The target is an SDR family oxidoreductase from Enterobacterales.

Target sequence: MYGASKLAGEIAAAEACPKHIILRTAWVFGAHGGNFVKTMIRLAQDRTELNVVGDQFGGPTYAGDIAEALLLIAGKVCDKNFSAWGVYHFTGAPYINWAGFAEQIMQRAYVCGITSHLTKINPIPSSDYPTPAKRPANSMLNCDKIHEIFGIVPSDWQAALNDIVSYAAKE

Starting nanobody, numbered sequentially along the chain: QVQLQESGGGLVQPGGSLRLSCAASGSISSIDNTGWYRQAPGKQRELVAAIDTDGNTMYADSVKGRFTISRDNAKNTVYLQMNSLKPEDTAVYYCTAGYMYVGFKYWGQGTQVTVSS

Here is the predicted structure of the unmutated complex.
Amino acid sequence: MYGASKLAGEIAAAEACPKHIILRTAWVFGAHGGNFVKTMIRLAQDRTELNVVGDQFGGPTYAGDIAEALLLIAGKVCDKNFSAWGVYHFTGAPYINWAGFAEQIMQRAYVCGITSHLTKINPIPSSDYPTPAKRPANSMLNCDKIHEIFGIVPSDWQAALNDIVSYAAKE
Amino acid sequence: QVQLQESGGGLVQPGGSLRLSCAASGSISSIDNTGWYRQAPGKQRELVAAIDTDGNTMYADSVKGRFTISRDNAKNTVYLQMNSLKPEDTAVYYCTAGYMYVGFKYWGQGTQVTVSS
């Protein structure tokens, strides 16, 4: 299930305190549940090319890095002197569009042998992919606050993709 | 890998109603956007309505206020309630399902809706 705003709004550790922290993410992927990475690998099994949206940008965010960030935040908010309550953004870096992200997935899947072909990605405008939920062309969230307050750096999604086999498992 | 089966089409008088259903089966994990397109004779296929897994909807201007799309995620079924039907709604209606940010869609075989005075 893809839904960055739902994940950010449900941080259980922040809800246990009389004040709260909301962690907003975007473009989440991981080994469990449905996500774009697993979809790309599945479609690549029997397709030599795909059309993917190429004019929407963001930072892919590994679920494991979200979990690590949440644990660090939970420790910090228990300090009696902690006062930096509010909303934080956490996404991956570097920023990329969906078509570029798909290319990074396909390359790793092919090199690793999960797919028999290097599936070609054809970028398409988002106007060719109408959706009920309006999506911004730019989902590049400002993560300066989480770094300044907690020392948390952006998710290294490229490193997370290197274990590409973990996203090929059946859900 | 995904199969879509439409039902509920037919012949109806102007002002009448029909409810279309579309059941999805097969490898439906990660399917996000589902919806309905229609194609009248001699016309290009056009989007009628779409709904995502969170329940957000969109409609063609020509059907707003008359058609309602809904979704039962437990049954993997999408519905199109069509009220106040007009002769210009006559078309083959196709159920579709797609993945987020990917251009291709799965399509059903279509169901005929005919609105005749």
């Amino acid at each position: 299930m893809y839904g960055a705003s739902k994940l950010a709004g449900e941080i259980a550790a922040a809800e246990a305190c009389p004040k709260h922290i909301i962690l907003r993410t975007a473009w989440v992927f991981g080994a469990h549940g449905g996500n774009f990475v697993k979809t790309m690998i599945r479609l690549a099994q029997d397709r030599t090319e795909l059309n993917v949206v190429g004019d929407q940008f963001g930072g892919p965010t590994y679920a494991g890095d979200i979990a690590e960030a949440l644990l660090l935040i939970a420790g910090k908010v228990c300090d009696k002197n902690f006062s930096a309550w509010g909303v934080y953004h956490f996404t991956g870096a570097p920023y990329i569009n969906w078509a570029g992200f798909a290319e990074q997935i396909m390359q790793r899947a092919y090199v690793c042998g999960i797919t028999s072909h290097l599936t070609k990605i054809n970028p398409i405008p988002s106007s060719d992919y109408p959706t009920p939920a309006k999506r911004p062309a730019n989902s590049m969230l400002n993560c300066d606050k989480i770094h300044e307050i907690f020392g948390i750096v952006p998710s290294d999604w490229q490193a997370a993709l290197n274990d590409i086999v973990s996203y090929a498992a059946k859900e | 890998q995904v199969q879509l089966q439409e039902s509920g089409g037919g012949l109806v008088q102007p002002g009448g109603s029909l409810r279309l259903s579309c059941a999805a089966s097969g490898s439906i994990s990660s399917i996000d956007n589902t919806g309905w397109y229609r194609q009248a004779p001699g016309k290009q296929r056009e989007l009628v309505a779409a709904i995502d897994t969170d329940g957000n909807t969109m409609y063609a201007d020509s059907v707003k206020g008359r058609f309602t799309i809904s979704r039962d995620n437990a049954k993997n079924t999408v519905y199109l309630q069509m009220n106040s039907l007009k002769p210009e709604d006559t078309a083959v209606y196709y159920c579709t399902a797609g993945y987020m940010y990917v251009g291709f869609k799965y399509w059903g075989q279509g169901t005929q809706v005919t609105v005749s005075s």

All structures and outcomes here are computed predictions, and no binding was measured.

Trial 1 makes S30G+N33S+Y101M in the starting nanobody, and predicted binding is stronger. In CDR3, M101 keeps the tyrosine's backbone hydrogen bonds to target V53 and Y129 and its packing against V53 and W98. It gives up target F36 but reaches Q56, Y129 and R135, suggesting that a flexible side chain suits this pocket. In CDR1, position 30 stays peripheral and position 33 loses a hydrogen bond to target Y129. Binder M100 also gains contact with target W98. The changes cannot be credited separately, and all three pass into the running best.

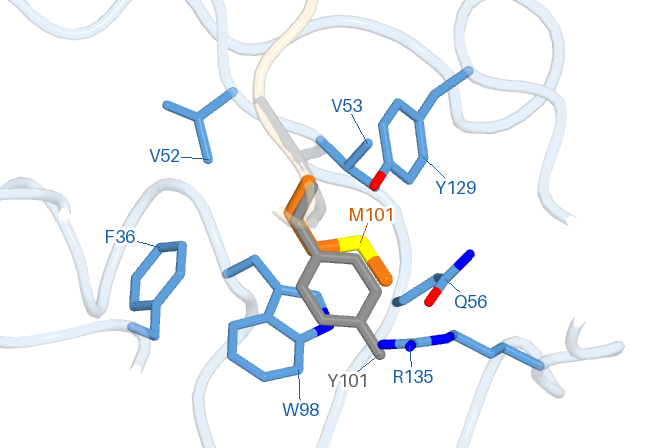
Y101M beside target V53, Q56, W98 and R135, with the old side chain gray, the new one orange and target residues blue. Throughout, dashed lines are the polar contacts of just the one model drawn; only those that persist from model to model count as bonds in the text.

Trial 2 applies S29F+Y99F+M100E to the running best and is expected to hurt. F29 in CDR1 adds packing against target G33, G34 and E171, while F99 preserves the tyrosine's contacts. E100 trades target M1 and W98 for a salt bridge with R135, which may not repay the lost nonpolar contact.

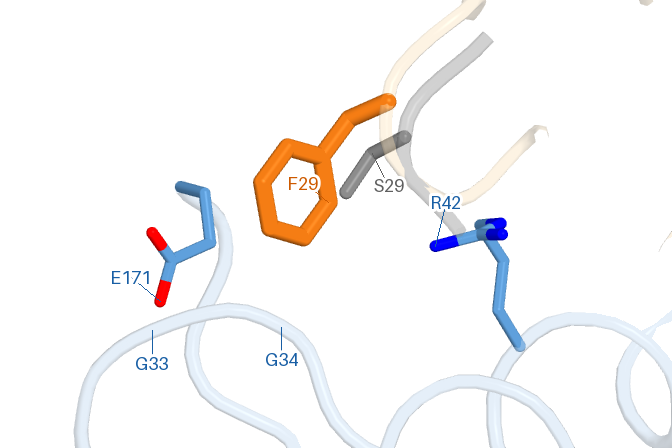
S29F near target G33, G34, R42 and E171.

In trial 3, S33F+M100E weakens predicted binding. F33 lies against target T131 and P132, where serine only grazed P132, but binder S29 loses its backbone hydrogen bond to target R42. E100 again exchanges packing for the salt bridge, making it a shared suspect in both setbacks.

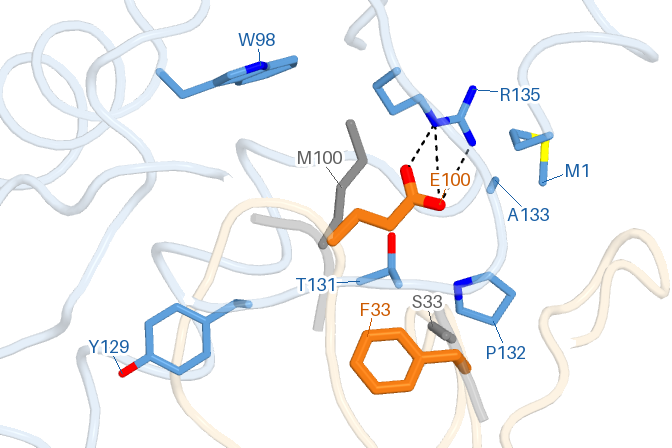
M100E and S33F with target W98, T131, P132 and R135.

Trial 4, D32Q+Y99F+M101V, is predicted to be damaging. Binder D32 in CDR1 forms a salt bridge with target R135 and a hydrogen bond to Y129, whereas neutral Q32 finds no lasting partner. Positions 99 and 101 also lose their backbone bonds to Y129. A looser hold on this target loop plausibly explains the result.

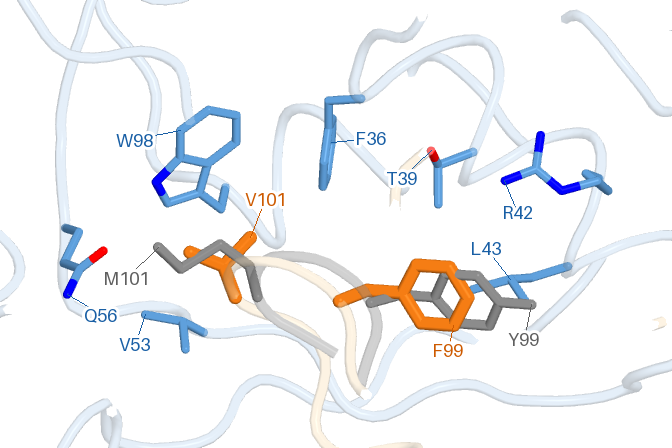
M101V and Y99F among target F36, T39, L43, V53 and W98.

Trial 5 introduces D52F+M101V, and the model makes this design less likely to bind. F52 in CDR2 adds target T131 to its contact with P132, while binder A50 loses P132. The short, branched V101 touches target F36, V53 and W98 but no longer reaches Q56, Y129 or R135, so side-chain length may matter here.

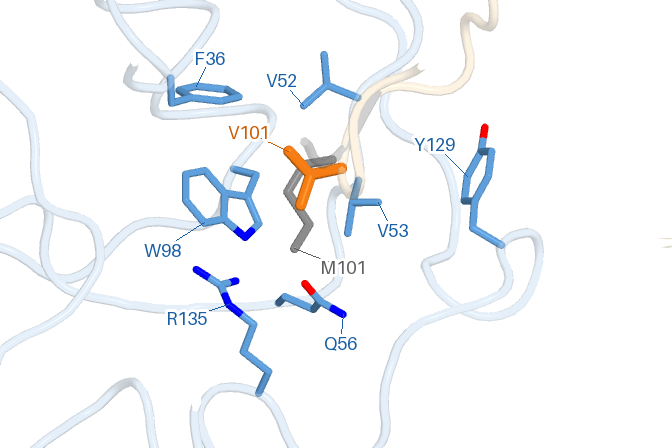
M101V with target F36, V53, Q56, W98, Y129 and R135.

Trial 6, V102I+Y106D, is expected to help. Both changes are in CDR3. V102 rests against target L43, whereas isoleucine, one carbon larger, spans F36, T39, M40 and L43. Position 106 has no stable target contact before or after, so fuller coverage of this largely hydrophobic helical surface is the likelier cause, though it is not isolated. The gain comes despite binder S29 losing its backbone bond to target R42 and binder F104 losing target L50. Both changes join the running best.

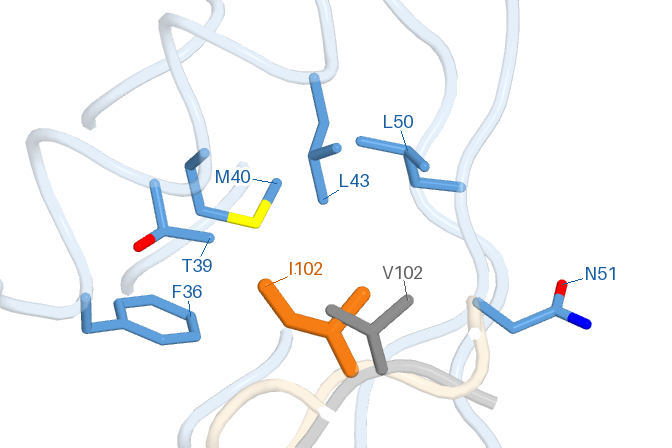
V102I against target F36, T39, M40 and L43.

With S29F+M101Y+F104V in trial 7, predicted binding is weaker than for the new running best. F29 replaces serine's hydrogen bond to target E171 with contacts at G34, K38 and R42. V104 keeps target L43 and R47 and adds L50. These gains may be outweighed at the central pocket, where Y101 loses target Y129 and binder M100 loses target W98.

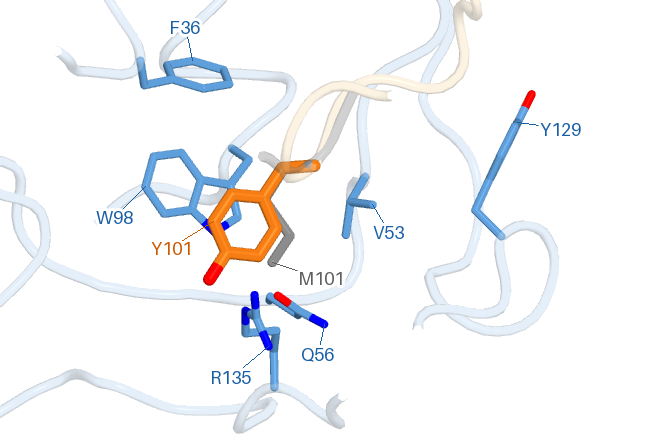
M101Y surrounded by target V53, Q56, W98, Y129 and R135.

Trial 8 restores two starting residues through M101Y+I102V and is predicted to be damaging. Y101 gains target F36 but loses Q56 and R135, and V102 retains only M40 of the helical patch. A new salt bridge between binder D106 and target R47 apparently does not offset the thinner packing.

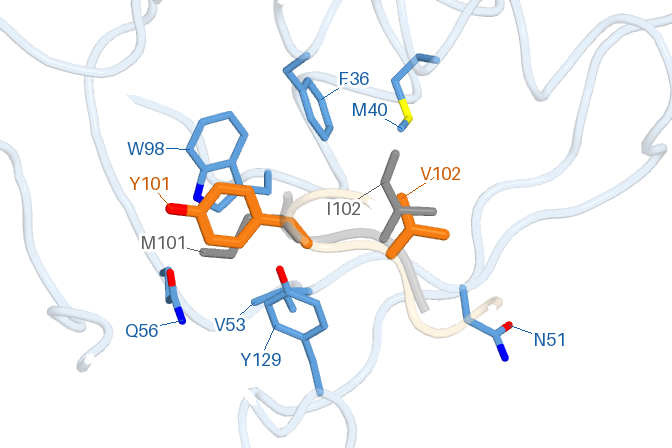
M101Y and I102V with target F36, M40, V53 and W98.

Trial 9 tests S29F+M101Y, which the model expects to hurt. F29 only brushes target R42 and E171, and it lacks the hydroxyl that serine can offer E171. Y101 keeps its backbone bonds but stops packing against target Y129 and R135, and binder M100 again parts from target W98. Either change could be responsible.

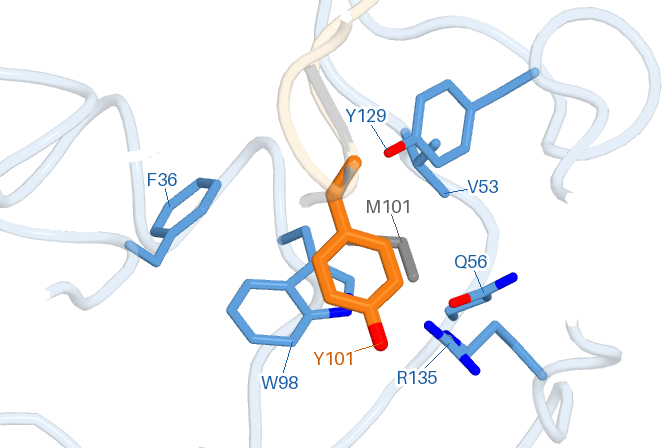
M101Y near target F36, V53, Q56 and W98.

In trial 10, S29F+M101Y+K105D gives weaker predicted binding. K105 in CDR3 has no regular partner, whereas D105 and its neighbor D106 both form salt bridges with target R47. Against this, position 29 loses its bond to target E171, Y101 no longer packs against Q56 or Y129, and binder M100 and I102 lose W98 and F36, respectively. Added charge pairing again fails to rescue a design with disturbed packing.

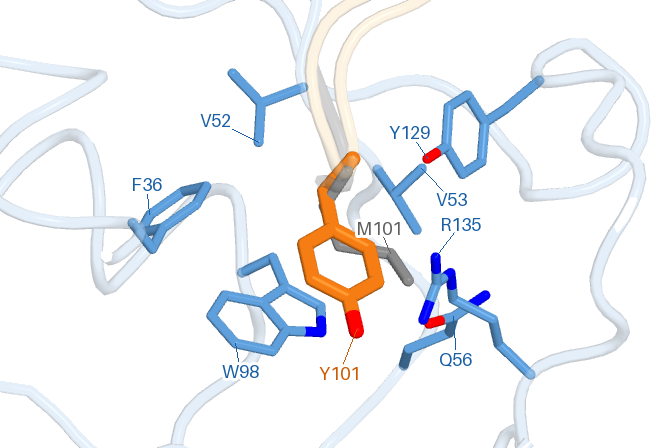
M101Y beside target F36, V53, W98 and R135.

Trial 11 pairs M100E+M101Y, and the nanobody is less likely to bind, by the model. E100 leaves target W98 for a salt bridge with R135, while Y101 loses both packing and its backbone bond with target Y129. Since binder D32 already pairs with R135 in the running best, a second acid may add little.

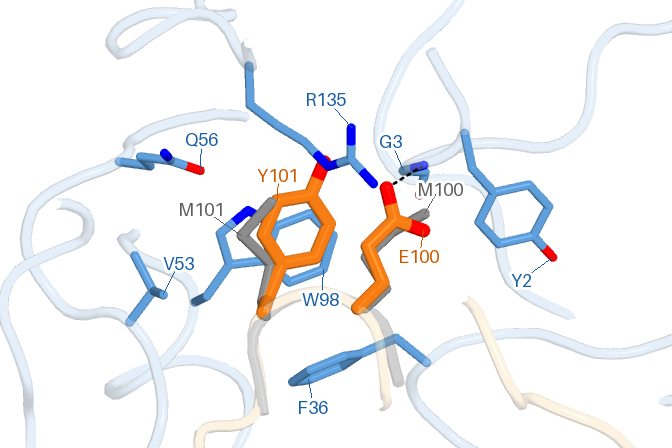
M101Y and M100E with target V53, Q56, W98 and R135.

Trial 12, M100G+M101Y+I102V, is predicted to be severely damaging. Glycine has no side chain to lay against target W98, Y101 loses Y129, and V102 holds only M40. Compared with trial 8, the sole extra change is M100G, so the larger drop suggests that methionine matters in this background, through packing or by keeping CDR3 less flexible than glycine does.

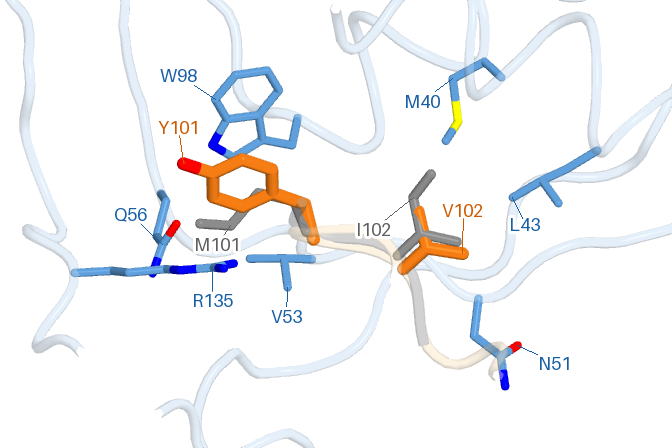
M101Y and I102V among target M40, L43, V53 and W98.

Trial 13 alters CDR2 with I51L+D52K+T57I, and predicted binding is much weaker. Positions 51 and 57 lose only glancing contacts with target P132. K52 still lies against P132 but brings a positive charge close to target R135, and binder M58 loses target T131. Repulsion is a plausible cause, although the other two changes could also affect the loop's shape.

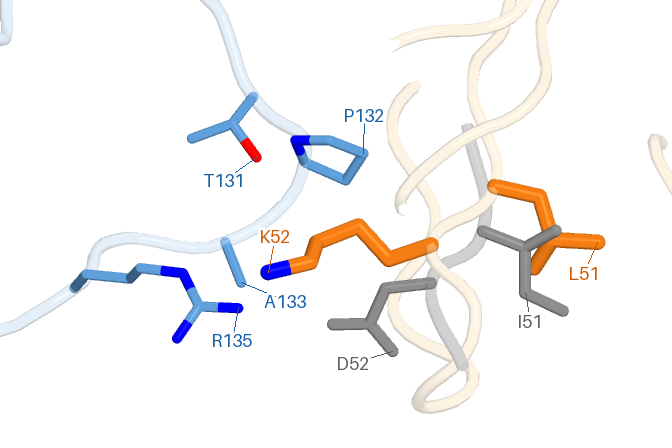
D52K and I51L near target T131, P132, A133 and R135.

In trial 14, S29G+M101Y+I102V is expected to hurt. G29 swaps the hydrogen bond to target E171 for a backbone bond to R42. Y101 retains most of methionine's partners, but V102 merely skims the target helix and binder M100 loses target W98, again pointing to reduced hydrophobic packing.

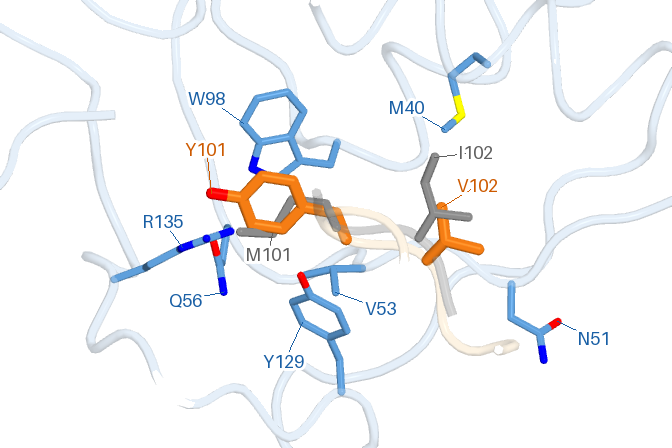
M101Y and I102V beside target M40, V53, W98 and Y129.

Trial 15 makes M101Y+G103A, and predicted binding weakens. A103 in CDR3 preserves glycine's backbone hydrogen bond with target N51, so its contacts reveal no penalty for the added methyl group. The cost may instead lie in the packing lost between position 101 and target Y129, and between binder M100 and target W98.

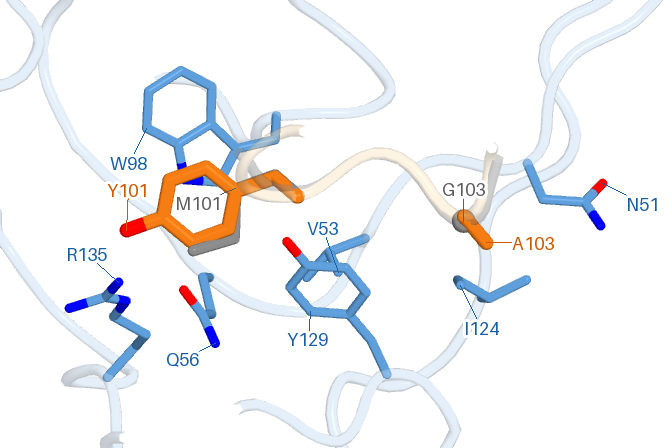
M101Y and G103A with target N51, V53, W98 and Y129.

The best design overall comes from trial 6 and carries S30G+N33S+Y101M+V102I+Y106D. Its predicted binding is much stronger than that of the starting nanobody, although its interface is modelled with only moderate confidence.

Final sequence: QVQLQESGGGLVQPGGSLRLSCAASGSISGIDSTGWYRQAPGKQRELVAAIDTDGNTMYADSVKGRFTISRDNAKNTVYLQMNSLKPEDTAVYYCTAGYMMIGFKDWGQGTQVTVSS

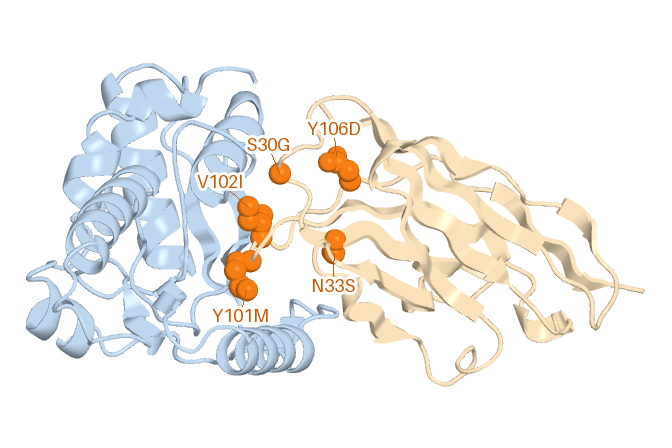
The whole final complex, with the target pale blue, the binder pale orange and side chains that differ from the start shown as orange spheres.

Against this target, the predictions favor a CDR3 that combines backbone hydrogen bonding with well-fitted nonpolar side chains. Binder positions 101 and 103 pair with the target strand at V53 and N51. Methionine at 100 covers target W98, methionine at 101 reaches from V53 and W98 to Q56, Y129 and R135, and isoleucine at 102 fills the helical patch from F36 to L43. Binder Y99 and F104 flank them with aromatic rings. Around this core, the favored design keeps an acid at 32 facing target R135, serine at 29 facing E171, and A50, D52, N56 and M58 of CDR2 around target P132.

The predictions disfavor designs with glutamate or glycine at 100, tyrosine or valine at 101, valine at 102, phenylalanine at 29, or a positive charge at 52 near target R135, although these changes were made in combinations. New salt bridges to target R47 or R135 are not predicted to compensate for lost packing at the center of CDR3.